# Reading an antibody interface with a MoaD/ThiS family protein

The starting design is an antibody Fv set against the strands and loops of a MoaD/ThiS family protein from Alphaproteobacteria.

Target: MLHIRYFASLRDQMGRTEESLETTASTPKALIAELQARDRQAELLGEPFVRIIINDEIAELESPLSPGDTVAFCPPFSGG

Starting design: VH: EVQLQQSGAELVRPGALVKLSCKASGFTDTDYEIHWVKQRPEQGLELIGWIIFGDVYGIYDPKFQDKASITADTSSNTAYLQLSSLTSEDTAVYYCARPLDVSDFYWGQGTTLTVSS VL: DIKMTQSPSSMSASLGESVTITCKASRDIGSAFSWYQQKPWKSPKTLIYYADKLADGVPSRFSGSGSGQDYSLTISSLESDDTATYYCLQTYGSYYTFGSGTKLELK

The predicted pose of the binder on its target:
């Protein structure tokens, strides 16, 4: 079980602020691919401008995930 | 017009805790970010982390996870950087900055922190 | 992590000359790139954003160019006010990183 959170404009673009997912994904790259397979809106999560956070820390596409982790997505700078 | 006003210089002893502030004014939205950047002499600039005011959620570079706490008071439009267990390595100028575009930032004036025995 | 290699680390030049400062990224950063000027005891100031766009209030003698991994800042017709340290910044990844800086002194 992973907890997923969407920050700033991604809340509106995804149509939700958070969700939980039963998954075997062990990296944000694998998680994004799984979300994209389920939801066309998740195409935006694969863009290089999207920032990845794991448990309040800045992370990368290949960062390791563990059960119970919170993975958050933040758009690139929202000023404009 | 957005302005970022940072708190005054601090002189503190090793092992202490300090809380720096950055007051934003002239903004019109609730989902802006305030970033904190450290600049040591001859060491360049390092991202500490940021806070999203709409979510009131601090995000950290892993190097600073055990050193820094980023918070905000939305009623006063003020972001805070708290630094703990201070050492001489924490002697630096600390900037707050607001992103304006993908690679464009508006910077506060900086706060000088000196950690001295 | 995206490493930024900035060169030169320092330089001296004369009034009226033209100088070029370079930054190389360890991977393609898609023009998510900017140049900053920092004068002693002052905060950084944006000169160029999106690799080649001049920030408001910056004289046109400053220009940026480059794409992919290779970026440059050119300062033409140097003035004494240009004595400063110049930094590049990438904002492509989750960790944005600064170059190590170029200290420019006028003779």
């Amino acid at each position: 079980m992973l907890h997923i959170r969407y920050f700033a404009s991604l809340r509106d673009q995804m149509g939700r602020t958070e969700e939980s997912l039963e998954t075997t994904a062990s990296t944000p790259k694998a998680l994004i691919a799984e979300l994209q397979a389920r939801d066309r809106q998740a195409e935006l999560l694969g863009e290089p401008f999207v920032r990845i956070i794991i448990n309040d820390e800045i992370a990368e596409l290949e960062s390791p995930l563990s059960p119970g982790d919170t993975v958050a997505f933040c758009p690139p700078f929202s000023g404009g | 017009e957005v302005q970022l006003q940072q708190s005054g210089a601090e002189l503190v002893r090793p092992g202490a805790l300090v809380k720096l502030s950055c007051k934003a004014s002239g903004f019109t939205d609730t989902d802006y970010e305030i970033h904190w950047v450290k600049q040591r002499p001859e060491q360049g600039l390092e991202l500490i982390g940021w806070i999203i005011f709409g979510d009131v959620y601090g995000i950290y570079d892993p190097k600073f996870q055990d050193k820094a706490s980023i918070t905000a008071d939305t009623s006063s439009n003020t972001a805070y950087l708290q630094l703990s267990s201070l050492t001489s390595e924490d002697t630096a100028v600390y900037y707050c900055a607001r992103p304006l575009d993908v690679s464009d930032f508006y910077w506060g004036q900086g706060t000088t922190l000196t950690v001295s025995s | 992590d995206i490493k930024m290699t900035q060169s030169p680390s320092s330089m001296s030049a004369s009034l009226g000359e033209s100088v070029t400062i370079t930054c190389k990224a360890s991977r393609d950063i898609g023009s998510a790139f900017s140049w900053y000027q920092q004068k002693p005891w002052k905060s950084p100031k944006t000169l160029i954003y999106y690799a080649d766009k001049l920030a408001d209030g910056v004289p046109s003698r400053f220009s940026g160019s480059g794409s992919g991994q290779d970026y440059s800042l050119t300062i033409s017709s140097l003035e004494s006010d240009d004595t400063a340290t110049y930094y590049c910044l990438q904002t492509y990844g989750s960790y944005y990183t600064f170059g190590s800086g170029t200290k420019l002194e006028l003779k």

Numbering runs sequentially along each chain. Every structure and binding change here is a computational prediction, not an experimental observation.

VH D31, E33 and D55 form salt bridges with target R11, R51 and R5/R11, respectively. VH W50, I52, Y57 and I59 cover a patch formed by target F7, R51, I53 and I58. The VH Y60 backbone hydrogen-bonds to those of target D56 and I58, and VL S94 to those of target I52 and A59. VH H35, P99 and F105 and VL T91 and Y96 surround target F77.

## Trial 1

What does VH I52M, in CDR-H2, do to the starting design?

Result: It ranks better and becomes the current lead. Isoleucine touches target F7; methionine keeps that contact and reaches target C74, while VH Y57 gains contact with target R5. The longer, flexible side chain probably fills this nonpolar patch more fully.

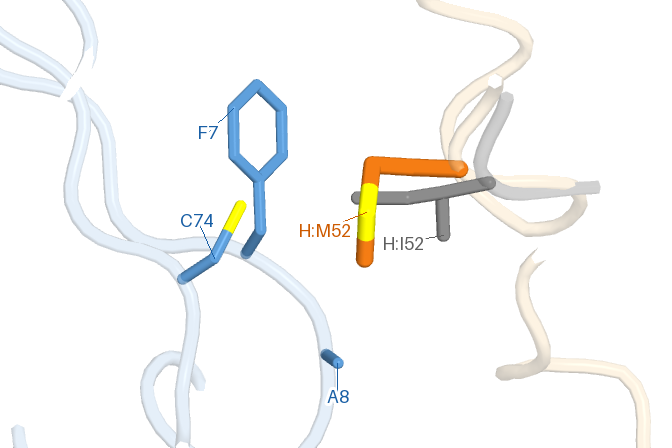
VH I52M beside target F7, A8 and C74, with the old side chain gray, the new one orange and target residues blue. Here and below, any dashes link polar atoms that lie close in one sampled model; a bond that most other predictions lack is treated as absent in the text.

## Trial 2

How does the current lead respond to VL G30S/T91V, in CDR-L1 and CDR-L3?

Result: Its predicted standing is about the same, so neither substitution is kept. VL S30 only grazes target F49, as glycine does. Valine, similar in shape to threonine, preserves the contact with target F77.

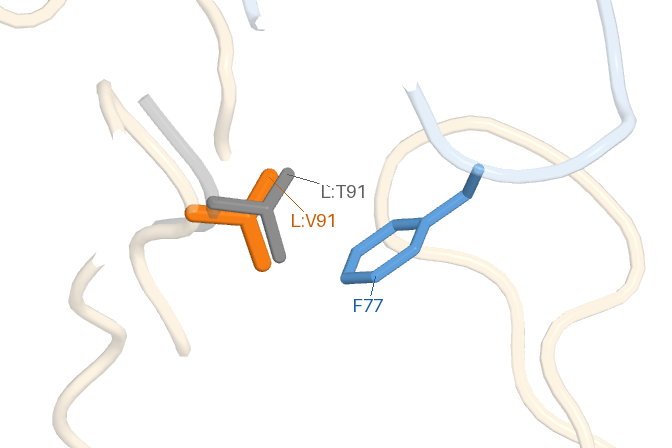
VL T91V near target F77.

## Trial 3

What follows from VH D101S/V102I, in CDR-H3, together with VL T91V?

Result: The variant comes out level in the prediction and is set aside. VH position 101 stays at the fringe of target F77, and VL V91 still meets that ring. VH I102 adds target F77 to valine's contact with F49, without evident benefit.

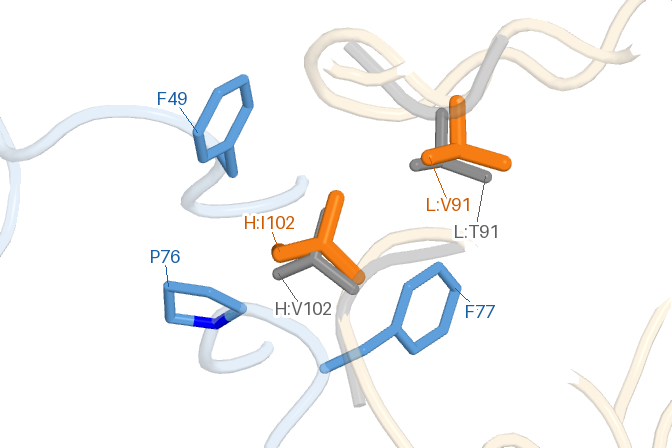
VH V102I and VL T91V with target F49, P76 and F77.

## Trial 4

What does VL T91V do alone?

Result: The predicted effect is neutral, and the current lead stays. Here valine lacks the steady contact threonine makes with target F77, suggesting that this contact contributes little.

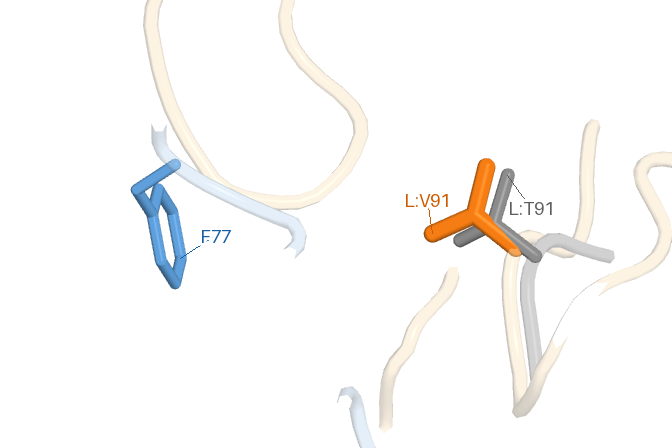
VL T91V and target F77.

## Trial 5

How does VH E33D, in CDR-H1, fare alongside VH D101S/V102I?

Result: The variant ranks far worse and is dropped. No reliable binding arrangement emerges. Since the CDR-H3 pair is tolerated in trial 3, suspicion falls on E33D: aspartate keeps the charge but may be too short for the salt bridge to target R51.

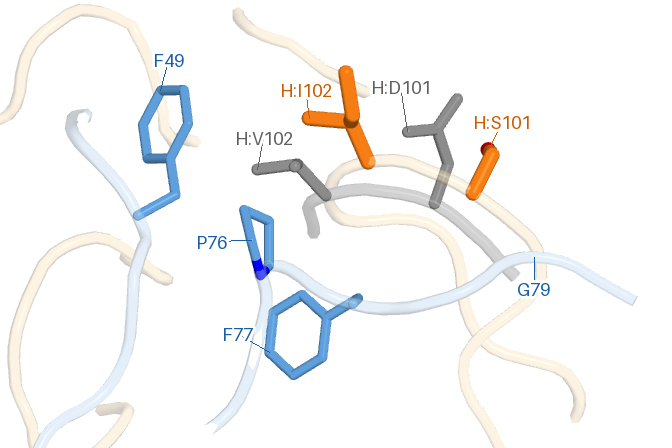
VH V102I and D101S, overlaid on the earlier design's pose, with target F49, P76, F77 and G79.

## Trial 6

What happens when VH D101S/V102I is combined with VL G30S?

Result: The modelled interaction is essentially unchanged, and nothing carries forward. VH I102 again touches target F49 and F77, and VH S101 skims F77. VL position 30 loses its faint contact with target F49, and VL Y95 lets go of target A59. These shifts appear minor or offsetting.

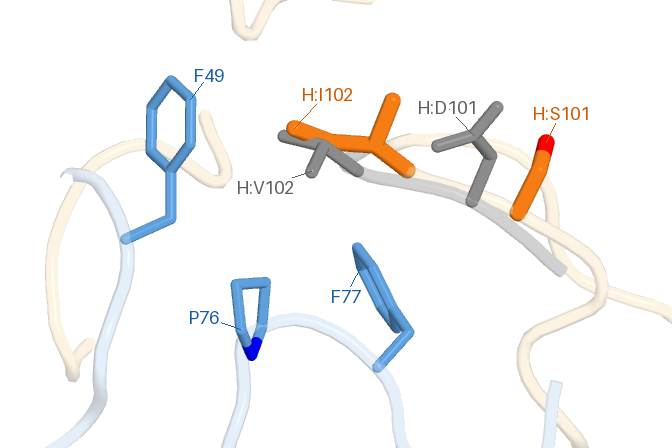
VH V102I and D101S near target F49, P76 and F77.

## Trial 7

What is the effect of VH W50D/G58N/F105M, spanning CDR-H2 and CDR-H3?

Result: The design falls far behind in the prediction and is discarded, with no dependable placement on the target. In the current lead, VH W50 lies against target R51 and I58, G58 brushes target D56, and F105 meets target F77. Replacing tryptophan's broad ring with a small charged group plausibly costs packing, but no substitution is isolated.

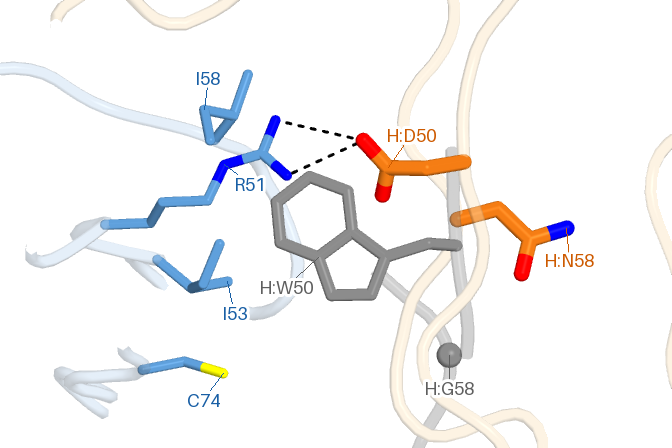
VH W50D and G58N with target R51, I53, I58 and C74.

## Trial 8

How does the design take VH Y32E/P99L with VL Y96R, across CDR-H1, CDR-H3 and CDR-L3?

Result: It underperforms badly in silico and is not kept. Its position on the target is uncertain. Beforehand, VH Y32 has no stable contact, while VH P99 and VL Y96 touch target F77. Losing proline could reshape CDR-H3, or the new arginine could repel target R51; the causes cannot be separated.

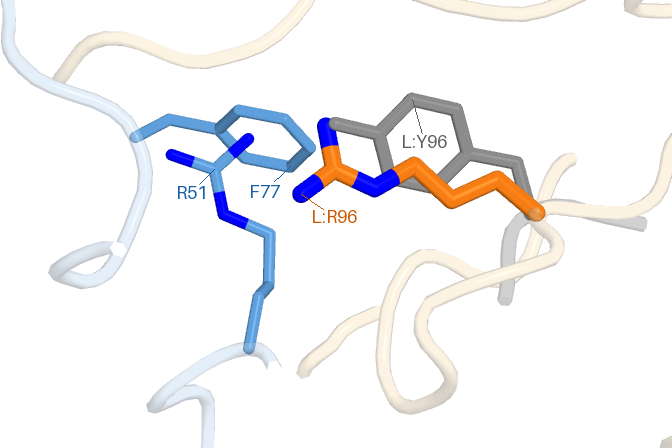
VL Y96R, overlaid on the earlier design's pose, with target R51 and F77.

## Trial 9

What comes of VH Y57F/G58R in CDR-H2, plus VH V102N?

Result: The predicted effect is strongly negative, so the current lead stands. The model cannot settle on a complex. VH Y57 normally touches target R5 and F7 and hydrogen-bonds to D56, and phenylalanine lacks its hydroxyl. Arginine may crowd the space glycine leaves beside target D56, and asparagine puts a polar group against target F49. Any of these could contribute.

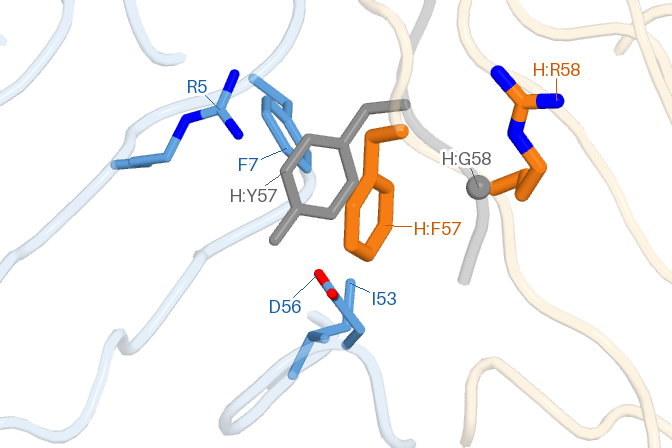
VH Y57F and G58R with target R5, F7, I53 and D56.

## Trial 10

Where does VH I59L/V102A, in CDR-H2 and CDR-H3, leave the design?

Result: It ranks much worse and is abandoned, yielding no trustworthy docked structure. VH I59 ordinarily rests against target I53, and V102 against target F49. Leucine moves a branch point and alanine removes bulk, so either could spoil a nonpolar fit.

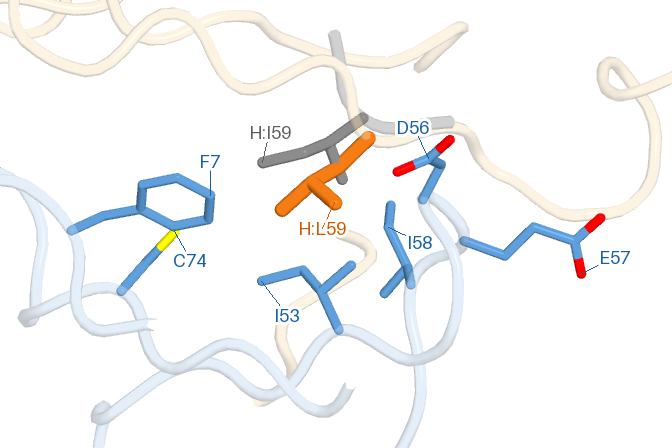
VH I59L, overlaid on the earlier design's pose, with target F7, I53, I58 and C74.

## Trial 11

What does VH V102I do when paired with VL A32G, in CDR-L1?

Result: The pair comes out ahead in the prediction and joins the current lead. VH I102 touches target P76 as well as F49, while VL G32 retains only a trace of alanine's contact with F49. VH W50 gains target C74 and VH I59 gains F7; VH Y60 loses side-on packing with target D56, and VL Y95 loses A59. Earlier variants containing V102I bring no gain, so removing the alanine methyl may let the loops settle differently around target F49.

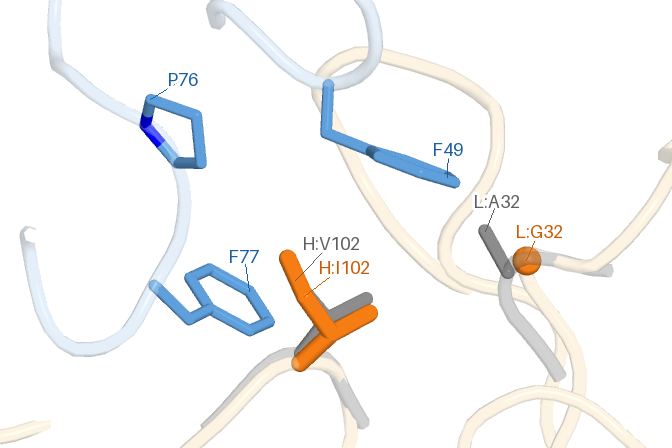
VH V102I and VL A32G with target F49, P76 and F77.

## Trial 12

How do VH D31I, in CDR-H1, and VL S94T, in CDR-L3, affect the design?

Result: The modelled interaction gets much weaker, and both are rejected. No convincing bound orientation remains. Isoleucine cannot reproduce the salt bridge from VH D31 to target R11. Threonine's extra methyl may crowd the site where VL S94 touches target R51 and bonds to the I52 and A59 backbone. Either could be responsible.

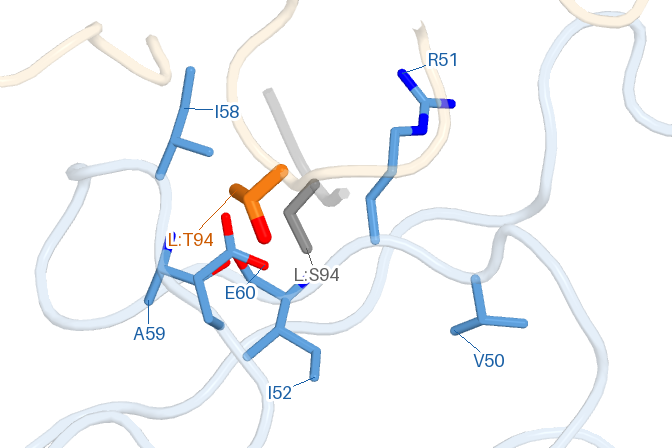
VL S94T, overlaid on the earlier design's pose, with target R51, I52 and A59.

## Trial 13

What does VH I59L do by itself?

Result: It comes out far behind in the prediction and is not retained. Isoleucine contacts target F7 and I53 in the current lead; with leucine, the complex cannot be placed reliably. The two are equal in size and similarly hydrophobic, so shape probably matters here. This substitution could also account for trial 10.

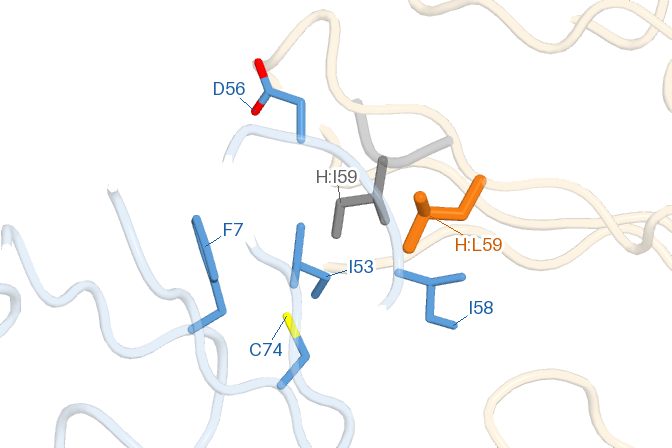
VH I59L with target F7, I53, I58 and C74.

## Trial 14

What happens with VH G54L, in CDR-H2, together with VH D101S and VL T91V?

Result: The variant outperforms the current lead in silico and replaces it. VH L54 grazes target R11, where glycine has no steady contact; VH S101 and VL V91 stay near target F77. VH D55 regains its salt bridge to target R5, Y57 moves its hydrogen bond from target D56 to the N55 backbone, and Y60 again rests against D56. The VH W50 contact with target C74 and the I59 contact with F7 disappear. Leucine may reposition CDR-H2, though it is never tested alone.

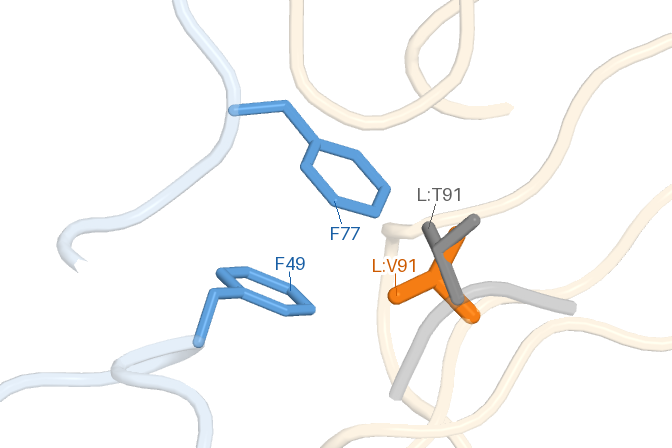
VL T91V with target F49 and F77.

## Trial 15

How does VH F53M, in CDR-H2, fare with VL Y95R/Y96E, in CDR-L3?

Result: The predicted effect is positive, and all three are kept. VH position 53 has no steady target contact either way. VL R95 still touches target I58 but loses tyrosine's backbone hydrogen bond there and its contact with E60. VL E96 gives up target F77, while VH W50 recovers C74 and VL Y92 gains F49. The new charges might complement target E60 and R51, but neither forms a salt bridge, so the contacts leave the gain largely unexplained.

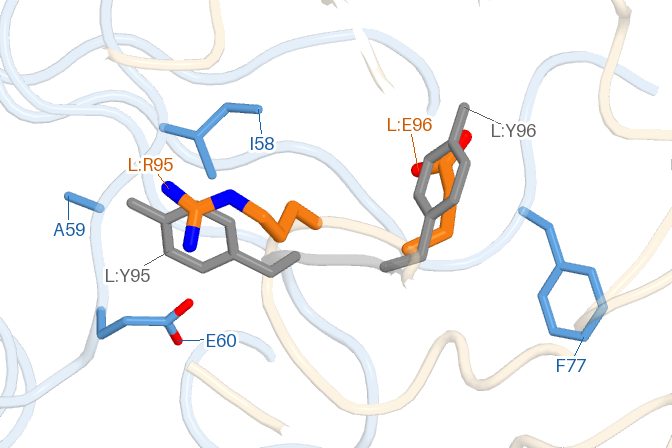
VL Y95R and Y96E with target I58, A59, E60 and F77.

## The final design

The best design carries VH I52M/F53M/G54L/D101S/V102I and VL A32G/T91V/Y95R/Y96E. It ranks far better than the start, with a confidently predicted interface.

Final design: VH: EVQLQQSGAELVRPGALVKLSCKASGFTDTDYEIHWVKQRPEQGLELIGWIMMLDVYGIYDPKFQDKASITADTSSNTAYLQLSSLTSEDTAVYYCARPLSISDFYWGQGTTLTVSS VL: DIKMTQSPSSMSASLGESVTITCKASRDIGSGFSWYQQKPWKSPKTLIYYADKLADGVPSRFSGSGSGQDYSLTISSLESDDTATYYCLQVYGSRETFGSGTKLELK

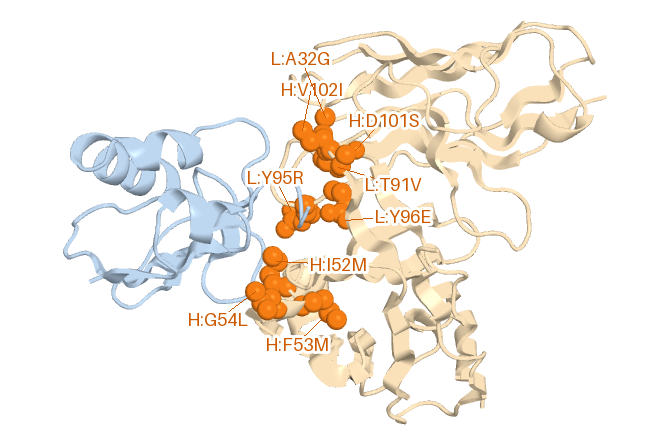
The whole final complex, with the target pale blue, the binder pale orange and side chains that differ from the start as orange spheres.

## What this target wants

The predictions favor acidic side chains facing the target's arginines: VH D31 and D55 at R11 and R5, and the longer VH E33 at R51. The patch around target F7, I53, I58 and C74 suits aromatic VH W50 and Y57, flexible M52 and beta-branched I59. Of these, only positions 52 and 59 are tested singly.

Along target I52 to A59, the favored designs preserve hydrogen bonds to the backbone from VH Y60 and small, polar VL S94. Target F49 and P76 suit hydrophobic VH I102, paired with VL G32. Contacts with target F77 appear dispensable, having faded from the final interface.

The clearest substitution to avoid is VH I59L. Evidence from combined substitutions also cautions against shortening VH E33, removing the charge of VH D31, stripping the ring from VH W50, enlarging VH G58 or VL S94, and placing arginine at VL position 96.